The target is acetolactate synthase from Amylibacter, possibly a single domain of it.

Target sequence: MIKYGAIGLLAFAGGAMAQPVPDLPSGLVVQLYDLRQIVEDGEPSLLYLGFLADDLSSVEYETASVDLDYLCENFALAEVAQSGQETDEVSIRIMDQPIAYGDADPDVKQFMSFYDITTGQCTWH

Starting nanobody, numbered sequentially along the chain like the target: DVQLVESGGGSVQAGGSLRLSCAASGKTSSIWAMGWFRQAPGKEREGVAAGYVGAGGLYYADSVKGRFTVSLDNAENTVYLQMNSLKPEDTALYYCAANTRFRGGLLRPERYNYWGQGTQVTVSS

Predicted starting complex, target first:
């Protein structure tokens, strides 16, 4: 008998550190800036992840989209598994200036993707 | 809050073209995504084409890929739908929609919280 998931020490309390951010396929360096569990009546439950990069001025959408998919599969799904919170969807933003959750701020260079994770895999939608 | 005004609908013969426009006004800095939806008599409203404001990524229903092009002009808060090679099955009431919540599902009508009144497109044989 093998027990996995005893990593409850990676709690999702406010200032608690989440798991390490993995190296991205593009080599872009990012830091986790914001992590929120969003629960609204009548809506699918959402994990929002905001990542901060130093400079996105030379990053193309095609490159960023691969990094975003990688973050969903290799960071977000692990966060969901450890949280104990049922989660239906993931939203990920990579931005080169801090943007508060809920702000669009179209003048900031940013990339974002959205996923349905109800199958246990990150599916674009 | 946000107001959407469509224009450009009309009647054309099969094989023709139309260009729809939708101007957003009000609290437009809160808009994450804009898109076009359509509803034919007796059918459910369906997503046609949509995109994220300022972040890249354009999405199309399979039935319109290669024939329709969506574009967003962030400076004018306007979304366009260029419709080429129109077919009788494209006949529908076309709606502009905006989403001010940070959630995906760009071609899913239930994800949009602001709607225009619609503009009729009629394609005759």
């Amino acid at each position: 008998m093998i027990k996995y998931g005893a990593i409850g020490l990676l709690a999702f309390a406010g200032g608690a550190m989440a798991q390490p951010v993995p190296d991205l396929p593009s080599g872009l360096v990012v830091q986790l800036y914001d992590l929120r569990q969003i629960v609204e009546d009548g809506e699918p439950s959402l994990l929002y992840l905001g990542f901060l990069a130093d400079d996105l001025s030379s990053v193309e959408y095609e490159t960023a989209s691969v990094d975003l998919d990688y973050l969903c599969e290799n960071f977000a799904l692990a966060e969901v598994a450890q949280s104990g919170q049922e989660t239906d969807e993931v939203s990920i933003r990579i931005m080169d200036q801090p943007i508060a959750y809920g702000d669009a701020d179209p003048d900031v260079k940013q990339f974002m993707s959205f996923y349905d994770i109800t199958t246990g895999q990150c599916t674009w939608h | 809050d946000v107001q959407l005004v469509e224009s450009g609908g009309g009647s054309v013969q099969a094989g023709g073209s139309l260009r729809l426009s939708c101007a957003a006004s009000g609290k437009t800095s809160s808009i994450w995504a804009m898109g076009w939806f359509r509803q034919a008599p007796g059918k459910e409203r369906e997503g046609v084409a949509a995109g994220y404001v300022g972040a890249g990524g354009l999405y199309y229903a399979d039935s319109v890929k290669g024939r329709f092009t969506v574009s967003l002009d962030n400076a004018e808060n306007t979304v366009y739908l260029q419709m080429n090679s129109l077919k009788p099955e494209d006949t529908a009431l076309y709606y502009c929609a905006a989403n001010t919540r940070f959630r995906g599902g760009l071609l899913r009508p239930e994800r949009y919280n602001y709607w225009g009144q619609g503009t009729q497109v009629t394609v005759s044989s």

All structures and outcomes here are computed predictions rather than measurements from an assay.

Step 1 makes the mutation G57P in the binder's CDR2, and predicted binding rises. G57 only grazes target Y61, whereas P57 packs against it. Proline offers the aromatic ring a nonpolar surface and restricts the loop's backbone, and either could help. Elsewhere, binder S29 gains a backbone hydrogen bond with target A104, binder V53 meets target P106, and the backbone of binder F102 bonds to target S91. Binder W32 loses target G102 and D103, and binder A55 loses target M112. The P57 variant becomes the current lead.

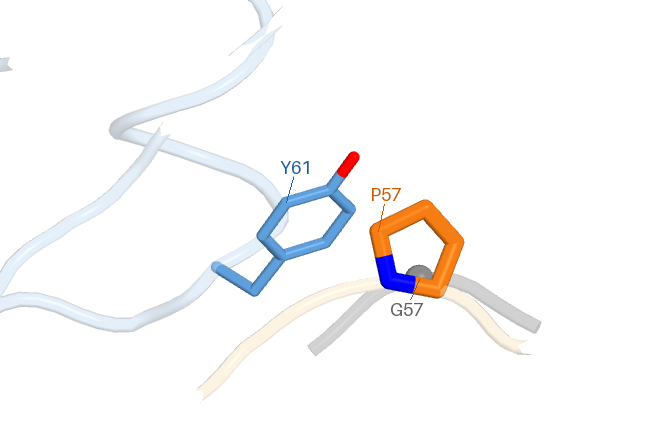
G57P beside target Y61, with the old side chain in gray, the new one in orange and target residues in blue. Dashes in these pictures mark polar contacts in a single prediction; a bond that most other predictions lack is treated as absent in the text.

Step 2 tries G54D in CDR2, and modelled affinity decreases relative to the current lead. G54 has no stable contact with the target. D54 packs against target Q110 and hydrogen-bonds to it, but neighboring binder V53 loses target P106. The new bond may not repay the cost of placing a charge here or of giving up glycine's flexibility.

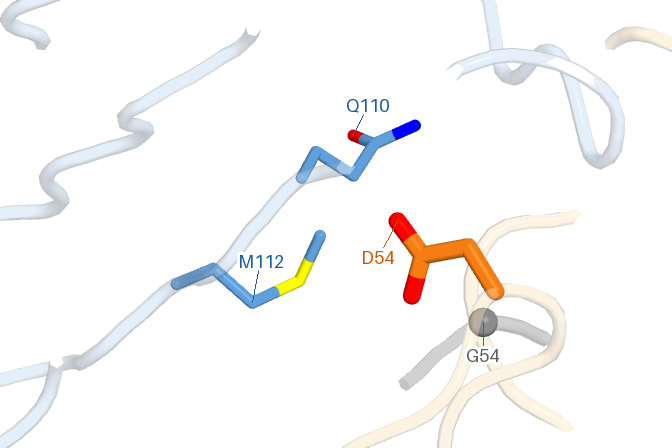
G54D with target Q110 and M112.

Step 3 is F102T in CDR3, which is predicted to impair binding severely. F102 lies against target Y48, S91, I92, R93, M112 and F114, a largely strand-borne patch whose aromatic and aliphatic surfaces suit a phenyl ring. T102 keeps the backbone hydrogen bond to S91 and both touches and hydrogen-bonds to target Y101, but gives up all of the ring's packing. Binder W32 picks up target F114. Threonine appears too small and polar to cover this patch.

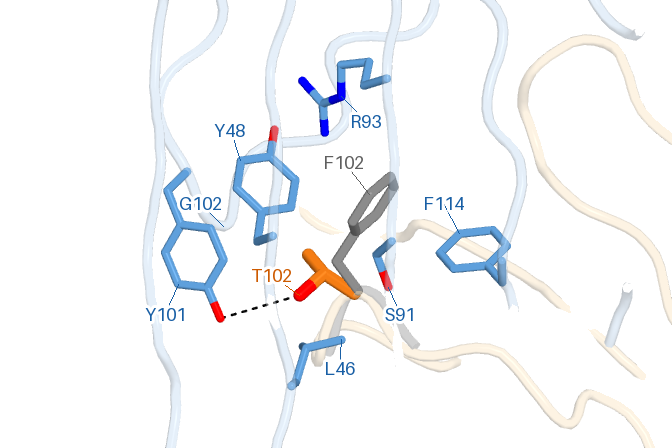
F102T among target L46, Y48, S91, R93, Y101, G102 and F114.

In step 4, with R103Q in CDR3, predicted binding drops sharply. R103 forms salt bridges with target E40 and E89, hydrogen-bonds to the backbone of target P44 and rests against target L46. Q103 cannot be placed reliably, so its contacts are unknown. Glutamine is shorter and neutral, which suggests that this acidic site needs arginine's charge, its reach or both.

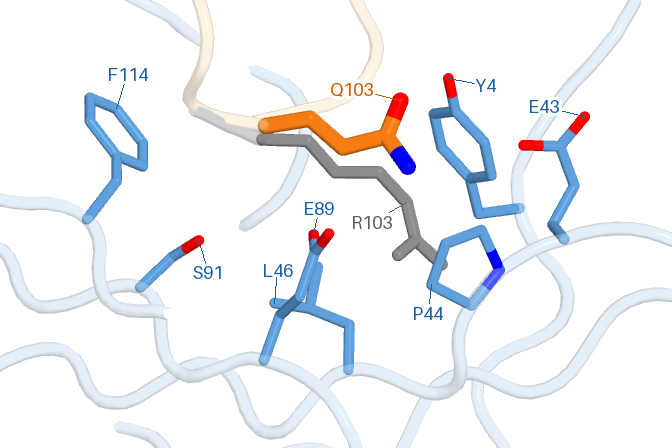
R103Q with target residues including E43, P44, L46 and E89.

Step 5 tests Y59Q in CDR2, and computed affinity roughly matches the current lead. Both tyrosine and glutamine only brush target H125, so the ring seems to contribute little in this design. The current lead keeps Y59.

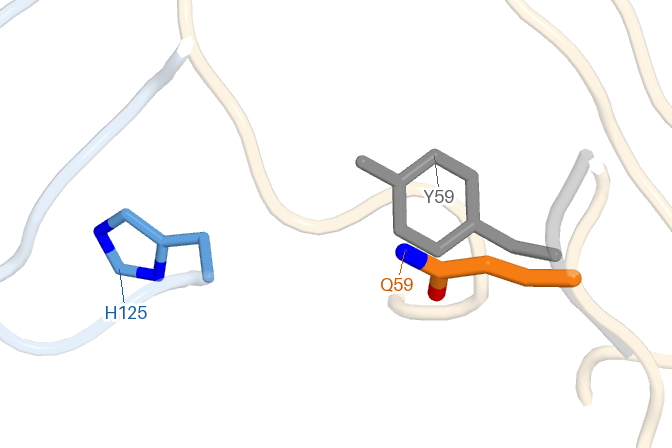
Y59Q near target H125.

Step 6, G56V in CDR2, probably impairs binding, according to the prediction. G56 makes only glancing contact with target Y61, while V56 packs against it. The contacts do not explain the setback, though a side chain that branches close to the backbone may fit this loop poorly.

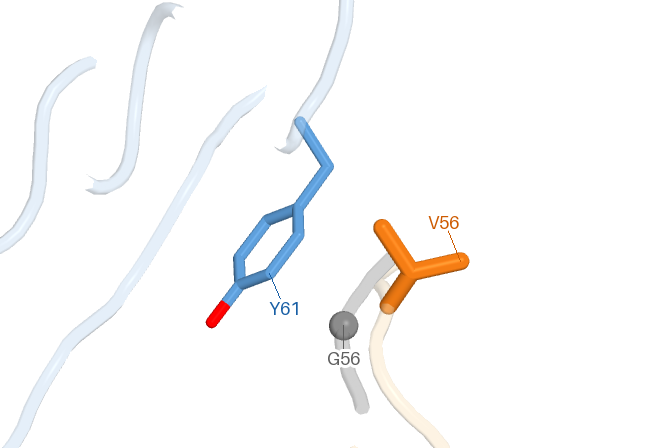
G56V beside target Y61.

With V53F in CDR2 at step 7, predicted binding stays about level. V53 sits against target P106, but the larger F53 hardly reaches it, and binder F102 loses target I92. These contacts seem to matter little, and the extra bulk brings no clear benefit. V53 stays.

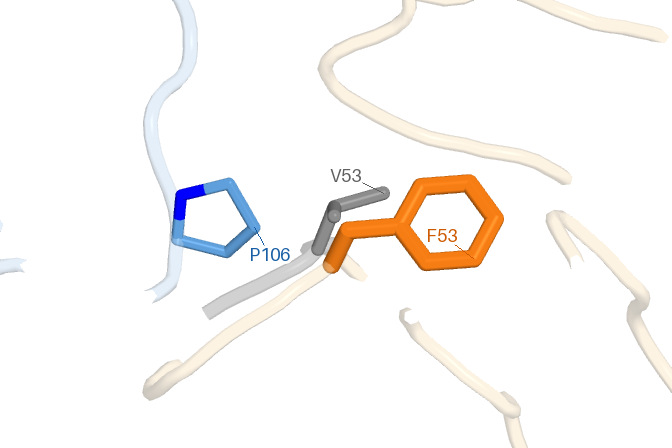
V53F near target P106.

Step 8 introduces G104P in CDR3, and modelled affinity falls far below that of the current lead. G104 lies lightly against target F114 and H125. P104 packs on target E89 and F114, while binder F102 loses target I92. Position 104 directly follows F102 and R103, so the loop may need glycine's small size or backbone freedom to seat those side chains.

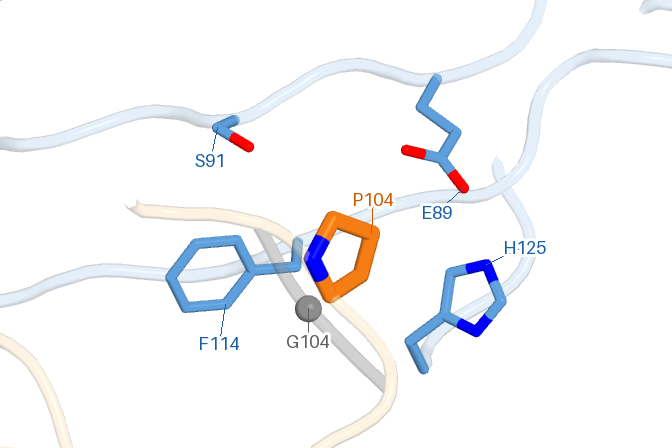
G104P with target E89, S91, F114 and H125.

Step 9 is P57S in CDR2, which is expected to impair binding. The packing of P57 against target Y61 shrinks to a slight touch with serine, much as with the original glycine. Both comparisons support the inference that proline's ring is useful here, through contact, rigidity or both.

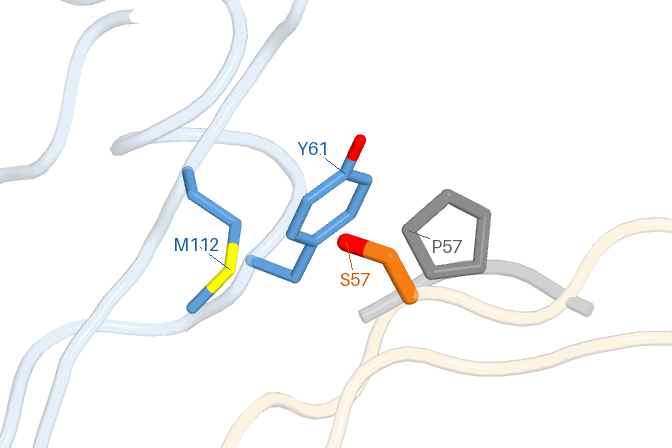
P57S with target Y61 and M112.

At step 10, given G56N in CDR2, predicted binding rises. Where G56 just skims target Y61, N56 packs against both Y61 and target M112 and hydrogen-bonds to the M112 backbone. Binder A55 also gains a backbone-to-backbone hydrogen bond with target Q110. Valine reached Y61 too and fared worse than glycine, so the advantage likely comes from asparagine engaging the target strand, perhaps helped by its tolerance of glycine-like backbone shapes. The current lead now carries N56 and P57.

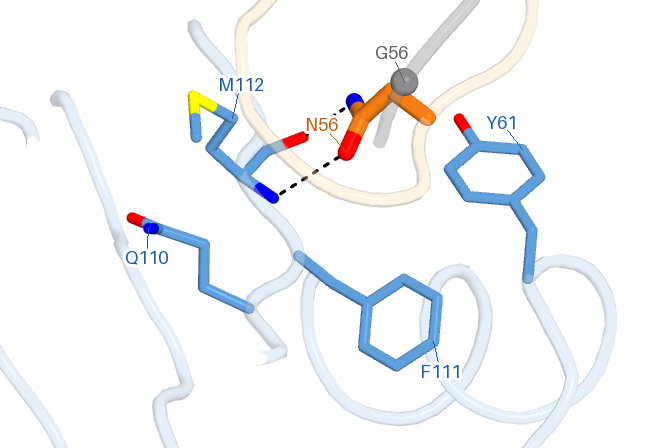
G56N with target Y61, Q110, F111 and M112.

Step 11 makes G105I in CDR3, and computed affinity decreases greatly against the current lead. G105 is in marginal contact with target H125, and I105 finds no lasting partner. Over in CDR2, binder N56 loses its packing on target M112. Little changes in direct contact at position 105, so the bulky, branched residue may instead be distorting the loop.

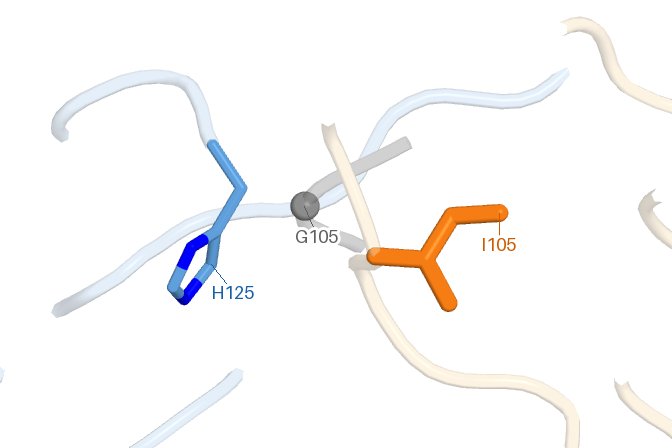
G105I near target H125.

Step 12 applies G54D to the lead that now contains N56, and the mutation is predicted to impair binding. G54 grazes target Q110 and M112, and D54 adds only a faint touch on target F111. Next door, binder A55 loses its backbone bond with Q110 and its packing on F111, and binder N56 loses its bond to the M112 backbone. In both backgrounds aspartate costs neighboring residues their contacts, which suggests that it disturbs how CDR2 lies on the target.

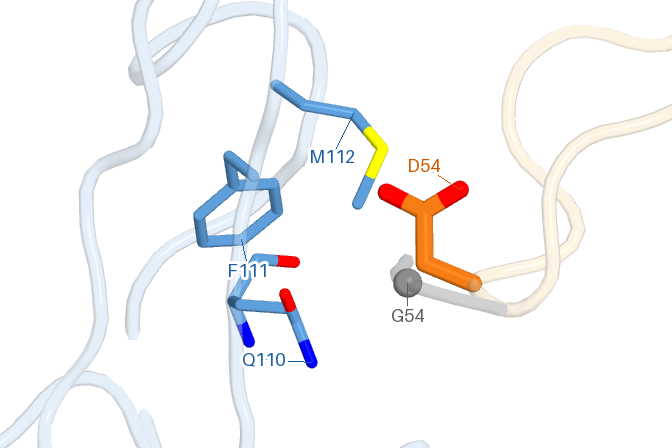
G54D with target Q110, F111 and M112.

In step 13, with I31Y in CDR1, predicted binding drops steeply. Isoleucine and tyrosine alike have minimal contact with target A104. Binder Y59 gains packing on target W124, and binder N56 loses packing on target M112. These shifts hardly account for so large an effect; I31 may help support the binder's own loops.

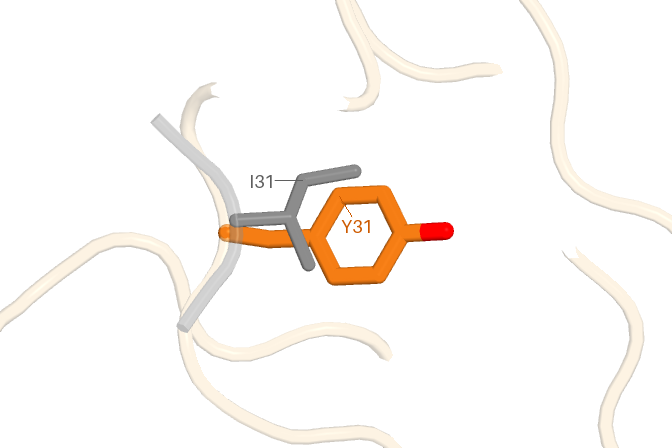
I31Y, with no target residue close enough to be drawn.

Step 14 tries F102S in CDR3, and modelled affinity is far lower than in the current lead. F102 here covers target Y48, S91, R93, M112 and F114, and its backbone hydrogen-bonds to S91. The position of S102 is too uncertain to assign contacts. Together with the threonine result, this points to a need for a large nonpolar side chain.

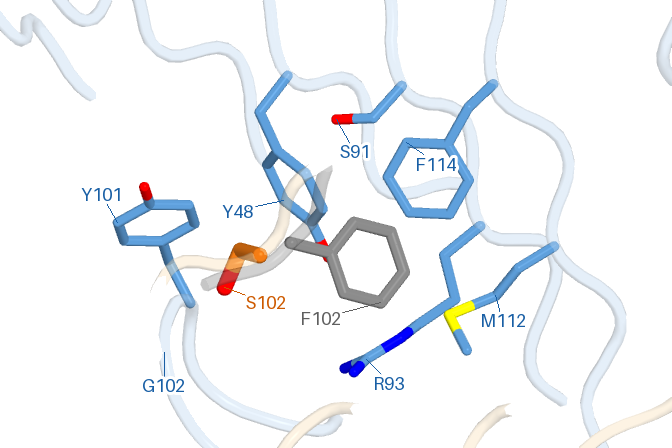
F102S among target Y48, S91, R93, Y101, G102, M112 and F114.

Step 15, G104W in CDR3, probably impairs binding, as computed. Tryptophan turns glycine's light contacts with target F114 and H125 into real packing. Binder R111 gains a salt bridge with target E43, while framework N74 on the binder loses target P106. The penalty is smaller than it was for proline, but both replacements add contact and still fare worse, consistent with a loop that prefers glycine here.

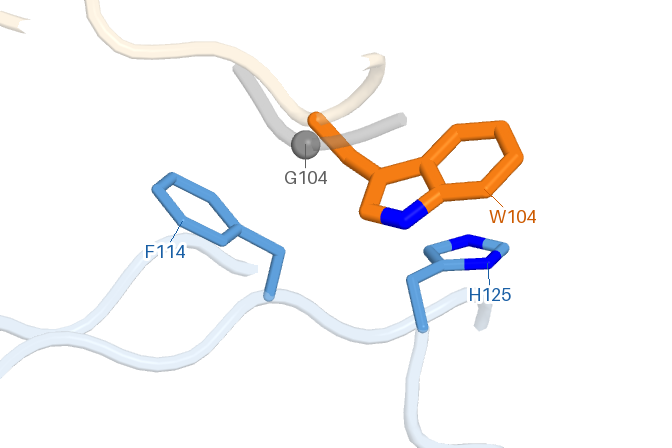
G104W with target F114 and H125.

The best design is the one from step 10, carrying G56N and G57P. It is predicted to bind far better than the starting nanobody, with moderate confidence in the modelled interface.

Final sequence: DVQLVESGGGSVQAGGSLRLSCAASGKTSSIWAMGWFRQAPGKEREGVAAGYVGANPLYYADSVKGRFTVSLDNAENTVYLQMNSLKPEDTALYYCAANTRFRGGLLRPERYNYWGQGTQVTVSS

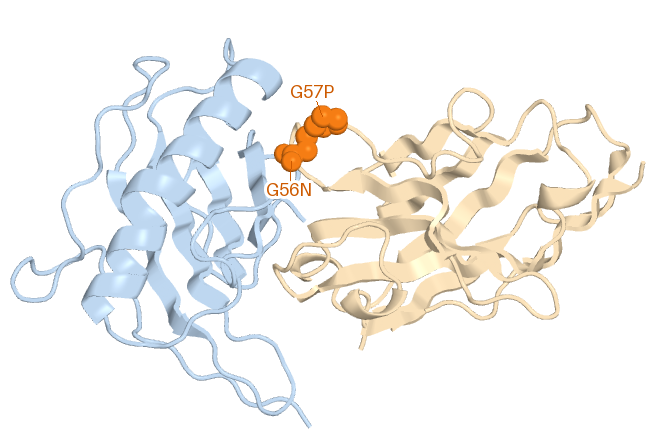
The whole final complex, with the target in pale blue, the binder in pale orange and the side chains that differ from the start as orange spheres.

For this target, the predictions favor two anchors in the binder's CDR3. Position 102 wants a large nonpolar side chain such as phenylalanine over target Y48, S91, R93, M112 and F114. Position 103 wants a long, positive one such as arginine to reach target E40 and E89. In CDR2, they favor asparagine at 56, bonding to the backbone of target M112, and proline at 57 against target Y61. Binder W32 and Y52 on target F114, and binder R111 paired with target E89, also contribute contacts, though no mutation tests them.

The predictions also favor keeping the binder's glycines at 54, 104 and 105 and its isoleucine at 31, even though these make little direct contact. Binder positions 53 and 59 tolerate the one replacement tried at each. The changes to avoid are small polar residues at 102, glutamine at 103, aspartate at 54, valine at 56, serine at 57, tyrosine at 31, and rigid or bulky residues at 104 and 105. Several of these add a contact and still lower predicted binding, so a new contact seems useful only when the surrounding loop can accommodate it.